Interviewer: The target is peptide deformylase, with this sequence: MILDILKFPDERLRIKAVEVEKVDDSVKILVANMFETMYAKDGIGLAATQIDQHLQIVVMDVPDSGADYQLLLKKRESKTKKPLKAKHPLCFINPKIIEKDGKETHSEGCLSVPGYYADVERFNHLVVEALNENGEAFTLEAKNLLAVCIQHELDHLKGILFVDYLSKLKQQRLKEKLKKSK

The starting design is a 91-residue minibinder: GDDDDENAIIIPLDDIVKFAKKEVKKAAKAQGVKVKDVPYDTKRYIFDTIAGALEYLDNNFNVLFLDSKGYRMDFQEFLRFFKLALIGPRF

Predicted starting complex, target first:
């Protein structure tokens, strides 16, 4: 099912998400709908906050992310040249960044701020702990665009939008622009 | 199989991205702005126009879409990479 996406400056985007107590069938259905919504809207990430669900759930599928992350508990054996994978879906439930370093500036867009891109400084290397869509704990090392995506989506769970890093004048101009364009 | 036959139209991702970025540069010059300041709607129009042409080719011809390393990719994934490269990530 394709869900409605909240648009800036909707105040529901500011609601802080709570932890998922149990990954049950309702959570699995929500995750499936979040992926479907993300793909249908040409997004590479989506947080539950953006669909008015105030749970600590994010989904993403960052193109070419297979080279940008590895599971810390299971290493990939020796690197080989291989084709870019078509899809790399990831689900993070109750995510927590436990390490972060390196800074880089990237142009970011957001499904909740359509048609607007801005440069944001992010960490380019993370270690993240979370549950997957089956309720299984995992730890993931993420780099580059995947690390940027994780930070962007986890900000949504805290009620933070990428436009919050802009000056207040730019934020006000953006609010006025989006009201006129509907 | 025989997907690599002699009759295929070969479309590398890097060539499409390079072509599209040239179109963005033309639009920047026409609008009197820096390339980084080209509006999203202009970039989206360029993307949609090229993507529509690619879809027509894929529907009517035998087309091989290639990634940056020269390996095959399906059309939907080609478009995802193309969009990311031209417009940027939409998280």
């Amino acid at each position: 099912m394709i869900l409605d996406i909240l648009k800036f400056p909707d105040e529901r985007l500011r609601i802080k998400a709570v932890e998922v107590e149990k990954v049950d069938d309702s959570v699995k259905i929500l995750v499936a709908n979040m992926f479907e919504t993300m793909y249908a809207k040409d997004g590479i990430g989506l947080a539950a906050t953006q669909i008015d669900q105030h749970l600590q759930i994010v989904v993403m599928d960052v193109p070419d992310s297979g080279a940008d992350y590895q599971l810390l508990l299971k290493k990939r054996e020796s690197k080989t040249k291989k084709p870019l994978k078509a899809k790399h879906p990831l689900c993070f439930i109750n995510p927590k960044i436990i390490e972060k370093d390196g800074k880089e500036t990237h142009s970011e867009g957001c499904l909740s701020v359509p048609g607007y891109y801005a440069d944001v400084e992010r960490f380019n290397h993370l270690v993240v702990e979370a549950l997957n869509e089956n309720g299984e704990a995992f730890t993931l090392e993420a780099k580059n665009l995947l690390a940027v995506c994780i930070q962007h989506e986890l900000d949504h769970l805290k009620g933070i939008l990428f436009v919050d890093y802009l000056s207040k004048l730019k934020q006000q101009r953006l609010k006025e622009k989006l009201k006129k364009s509907k | 199989g025989d997907d690599d036959d002699e009759n295929a139209i070969i479309i590398p991702l890097d060539d499409i991205v390079k072509f599209a970025k040239k179109e963005v540069k033309k639009a920047a010059k026409a609008q009197g702005v820096k390339v980084k300041d080209v509006p999203y709607d202009t970039k989206r129009y360029i993307f949609d126009t090229i993507a529509g042409a690619l879809e027509y080719l894929d529907n009517n011809f035998n087309v091989l879409f290639l990634d940056s390393k020269g390996y095959r990719m399906d059309f939907q994934e080609f478009l995802r990479f193309f969009k990311l490269a031209l417009i940027g990530p939409r998280f």

Where do they meet?

Designer: The binder's tail lies along target I44, G109 and L111, with binder F91 in a pocket that includes target V148, C149 and H152. The binder's third helix and the loop before it cover neighboring surface. Every structure and binding effect here is computed rather than measured.

Interviewer: What does R to Q at position 90, in the tail, do?

Designer: It is predicted to strengthen binding, and this variant becomes the parent sequence. Both residues touch target L111 and share a backbone hydrogen bond with target I44, so local contacts don't explain the gain. The binder shifts, and its D67 gains a salt bridge to target K85, which may contribute.

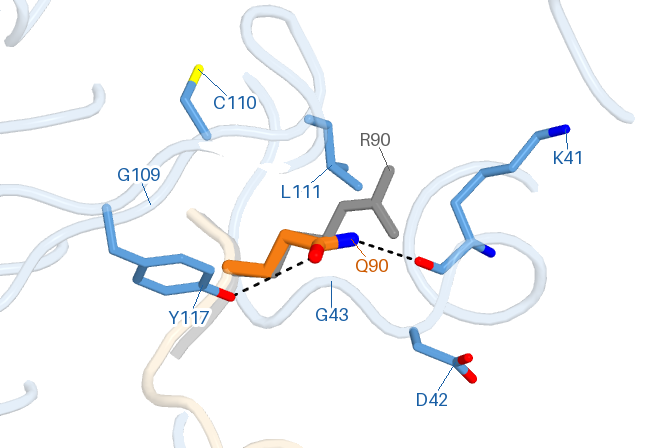
R to Q at position 90, with the old side chain gray, the new one orange and target residues, including K41 and L111, blue. In every panel, a dashed line is a polar contact in that particular model; the discussion ignores those that don't recur across predictions.

Interviewer: And Y to R at position 40, in the second helix, with Q to Y at position 90?

Designer: The pair underperforms in silico and is dropped. Binder position 40 trades packing against target G115 and Y117 for a hydrogen bond to Y117. Binder Y90 touches more of the target, but the binder shifts and loses contacts elsewhere. Neither edit can be blamed alone.

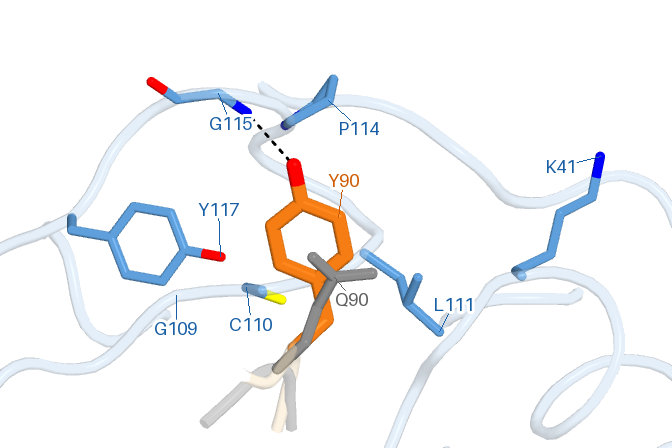
Q to Y at position 90, near target C110, L111, G115 and Y117.

Interviewer: What about M to V at position 73, in the loop before the third helix?

Designer: It is predicted to be harmless but no better, so the parent sequence stands. Methionine rests against target K85, while the shorter valine only grazes target L84, suggesting that this packing is dispensable.

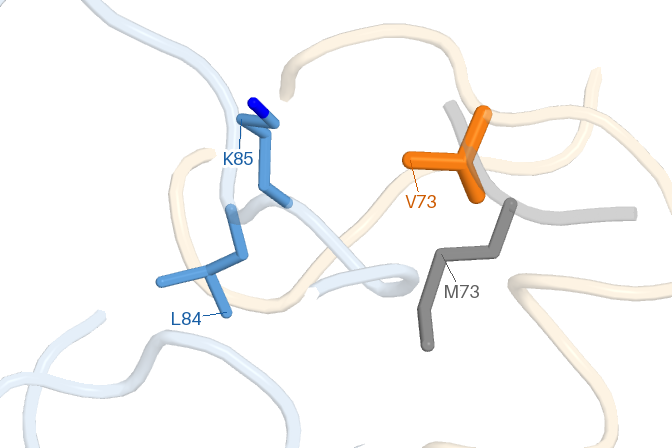
M to V at position 73, beside target L84 and K85.

Interviewer: How does F to M at position 91, the tail's tip, fare?

Designer: This variant is predicted to bind more tightly and becomes the parent sequence. Methionine loses the ring's contact with target L145 but keeps I44, E108, V148, C149 and H152, along with the backbone hydrogen bonds. A flexible hydrophobic chain may fit this pocket better than a rigid ring.

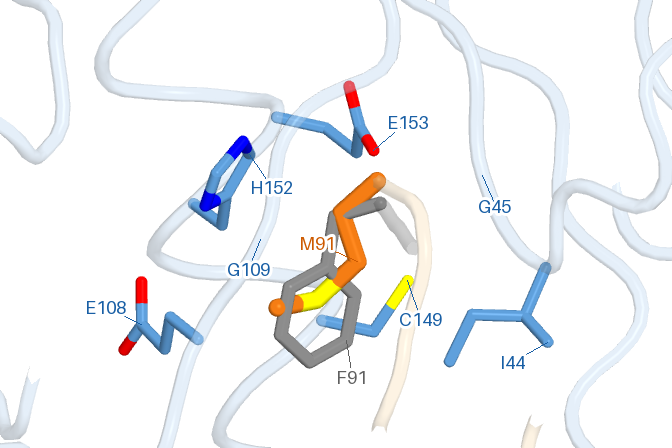
F to M at position 91, among target I44, E108, C149 and H152.

Interviewer: And Y to Q at position 71, in the loop?

Designer: That is predicted to weaken binding, so tyrosine stays. Its ring lies against target P83 and K85, whereas glutamine finds no lasting contact. Neighboring binder R72 also loses its backbone hydrogen bond to target P83, so the ring may help hold the two loops together.

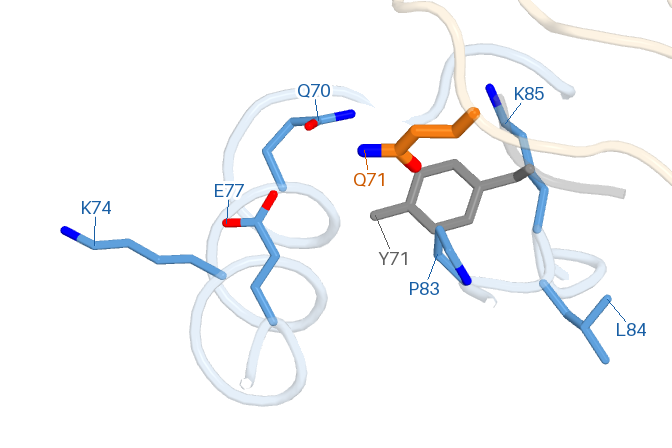
Y to Q at position 71, near target P83, L84 and K85.

Interviewer: What happens in the tail with G to Y at position 88 and P to Q at position 89?

Designer: Together they are predicted to be very harmful, and neither is kept. In the parent sequence, both backbones hydrogen-bond to target Y117, and the proline sits against target I44 and L145. The variant cannot be placed reliably, so its contacts are unknown. The tail may need the backbone shapes that glycine and proline allow.

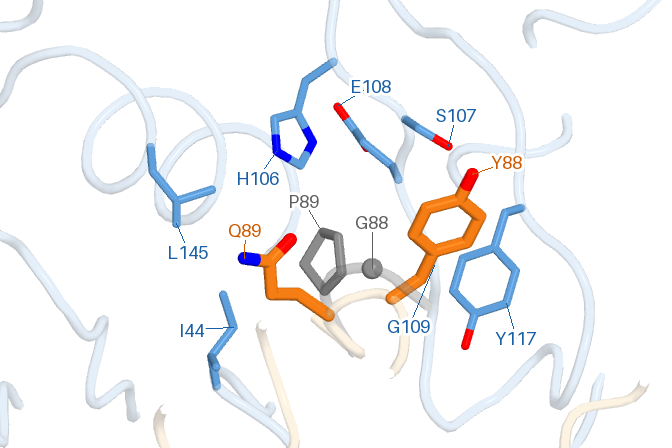
G to Y at position 88 and P to Q at position 89, with target I44, Y117 and L145.

Interviewer: What about R to M at position 80, in the third helix?

Designer: The variant is predicted to bind far more weakly and is set aside. Arginine forms a salt bridge with target D61, hydrogen-bonds to the backbones of G43 and D61, and touches Y39 and D42. Methionine merely touches target P63, and the binder shifts. Losing that polar network probably explains the drop.

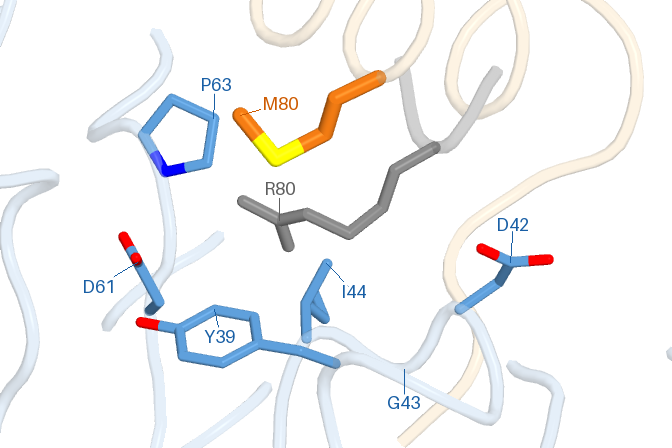
R to M at position 80, near target G43, D61 and P63.

Interviewer: And in the same helix, L to R at position 79 with F to L at position 81?

Designer: This pair outperforms the parent sequence in silico, and both edits carry forward. Binder L79 has no stable contact, but R79 makes a salt bridge with target D42 and a hydrogen bond to the backbone of target A40. Binder L81 touches target P63 and K85, as phenylalanine does. The added charge pair is a plausible cause, though no variant separates the edits.

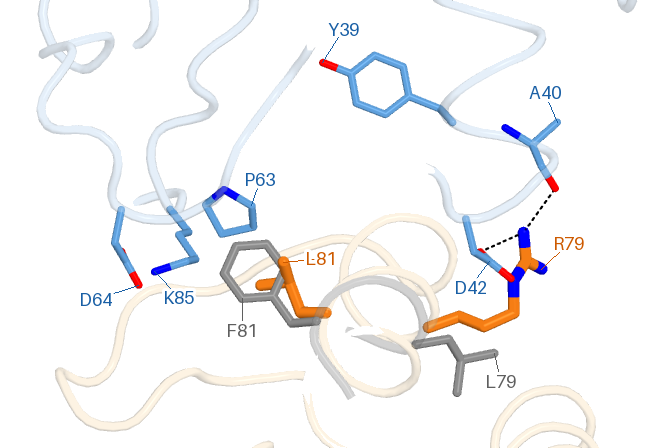
L to R at position 79 and F to L at position 81, with target A40, D42, P63 and K85.

Interviewer: How about P to N at position 89?

Designer: It is predicted to be harmful, so proline remains. Asparagine keeps contact with target I44 and G109 but loses L145 and Y117, and binder G88 and M91 lose backbone hydrogen bonds. Proline's rigidity probably helps align the whole tail.

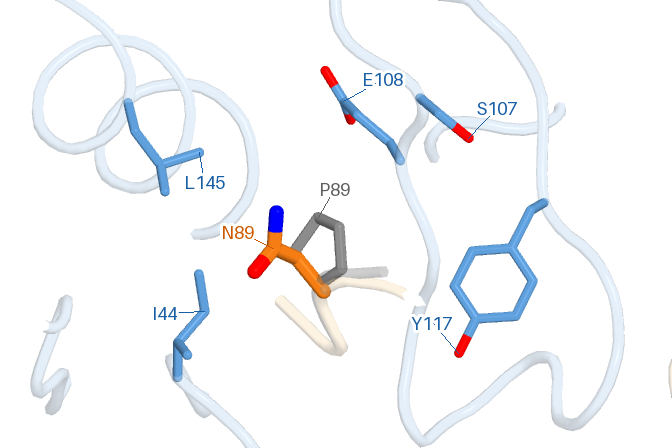
P to N at position 89, near target I44, Y117 and L145.

Interviewer: And I to P at position 87, at the end of the third helix?

Designer: It underperforms badly in silico and is discarded. Both residues touch target Y117, but the binder shifts, and its D67 and Y71 lose contacts with target K85 and P83. Proline lacks a backbone amide hydrogen and may distort the helix where the tail emerges.

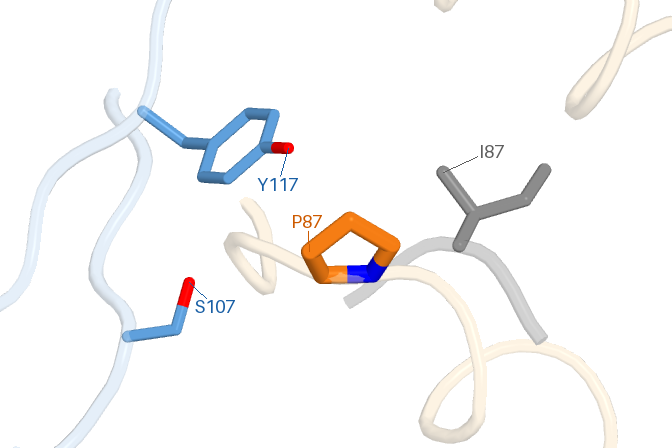
I to P at position 87, near target S107 and Y117, with the old binder laid onto the new pose.

Interviewer: What does L to F at position 64, in the second strand, do?

Designer: Predicted binding is about the same, and the parent sequence keeps leucine. The larger ring settles against target K82, which leucine only brushes, but that extra contact appears to add little.

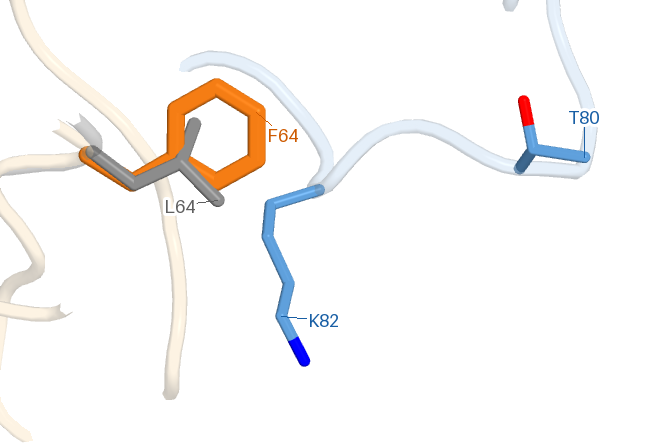
L to F at position 64, beside target T80 and K82.

Interviewer: And R to F at position 80?

Designer: It is predicted to weaken binding greatly, so arginine stays. The ring touches target D42, I44 and P63 but cannot replace arginine's salt bridge or hydrogen bonds, and the binder shifts. As with methionine, hydrophobic contact seems a poor substitute.

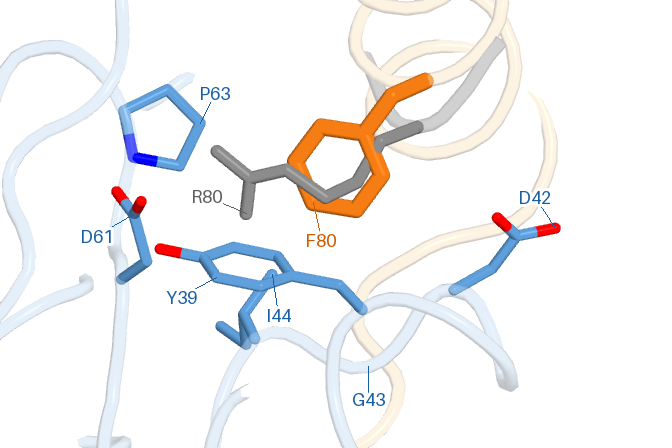
R to F at position 80, among target D42, I44, D61 and P63.

Interviewer: What about L to V at position 66, in the second strand?

Designer: The edit is predicted to be harmless, with no gain, and is not kept. Both side chains reach target K82, so the smaller one apparently suffices.

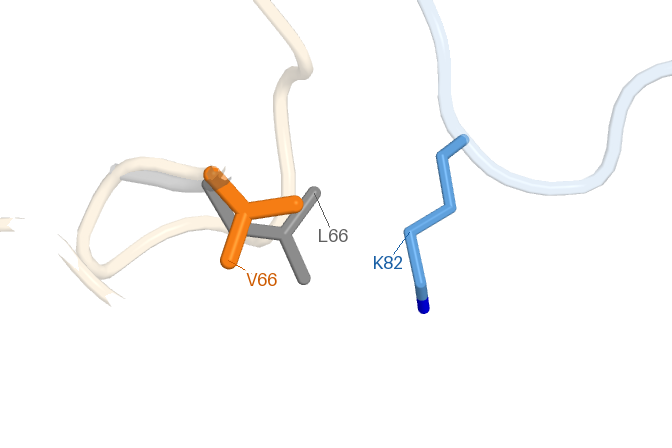
L to V at position 66, beside target K82.

Interviewer: How does K to F at position 83, in the third helix, fare?

Designer: It is predicted to be helpful and joins the parent sequence. Phenylalanine gives up lysine's salt bridge with target D42 while still lying against that residue. Binder R79 already pairs with D42, perhaps making the lysine redundant, and binder L84 regains contact with target L145. These contacts only partly explain the gain.

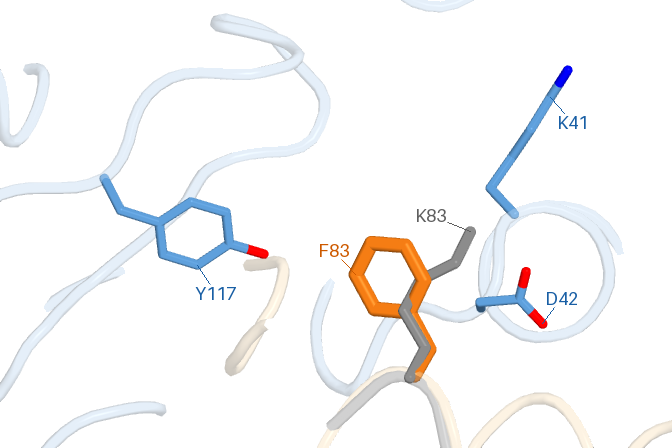
K to F at position 83, near target K41, D42 and Y117.

Interviewer: And R to Y at position 72, in the loop?

Designer: The variant is predicted to bind more weakly and is dropped. Arginine makes a salt bridge with target E77 and a hydrogen bond to the backbone of K82, while its own backbone pairs with target P83 and K85. Tyrosine touches only target L73, and the binder shifts, pulling its Y71 off the target. Arginine probably anchors this loop.

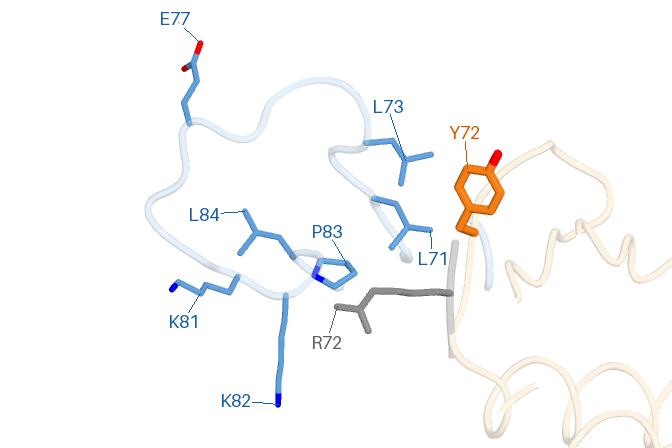
R to Y at position 72, near target L73, E77, K82 and P83.

Interviewer: Which design comes out best overall?

Designer: The one with R to Q at position 90, F to M at position 91, L to R at position 79, F to L at position 81 and K to F at position 83. It is predicted to bind far more tightly than the start, with a confidently modelled interface.

Its sequence is: GDDDDENAIIIPLDDIVKFAKKEVKKAAKAQGVKVKDVPYDTKRYIFDTIAGALEYLDNNFNVLFLDSKGYRMDFQEFRRLFFLALIGPQM

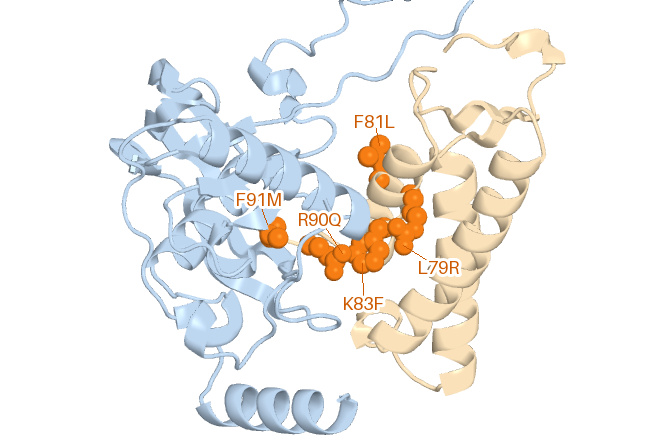
The whole final complex, with the target pale blue, the binder pale orange and side chains that differ from the start as orange spheres.

Interviewer: So what does this target want from a binder?

Designer: The predictions favor a tail ending in a flexible hydrophobic residue, M91, preceded by glutamine at 90 and rigid proline at 89. Glycine at 88 is the cautious choice, though it is never edited alone. On the third helix, they favor R80 for its charge and hydrogen bonds to target D61 and G43, R79 facing target D42 in combination with L81, and an aromatic ring at 83. In the binder's loop, they favor aromatic Y71 and positively charged R72 against the target's K82 to K85 stretch.

Binder positions 64, 66 and 73 tolerate the hydrophobic swaps tried. The predictions most strongly disfavor hydrophobic replacements for R80, proline at 87, and replacing the tail's glycine and proline together.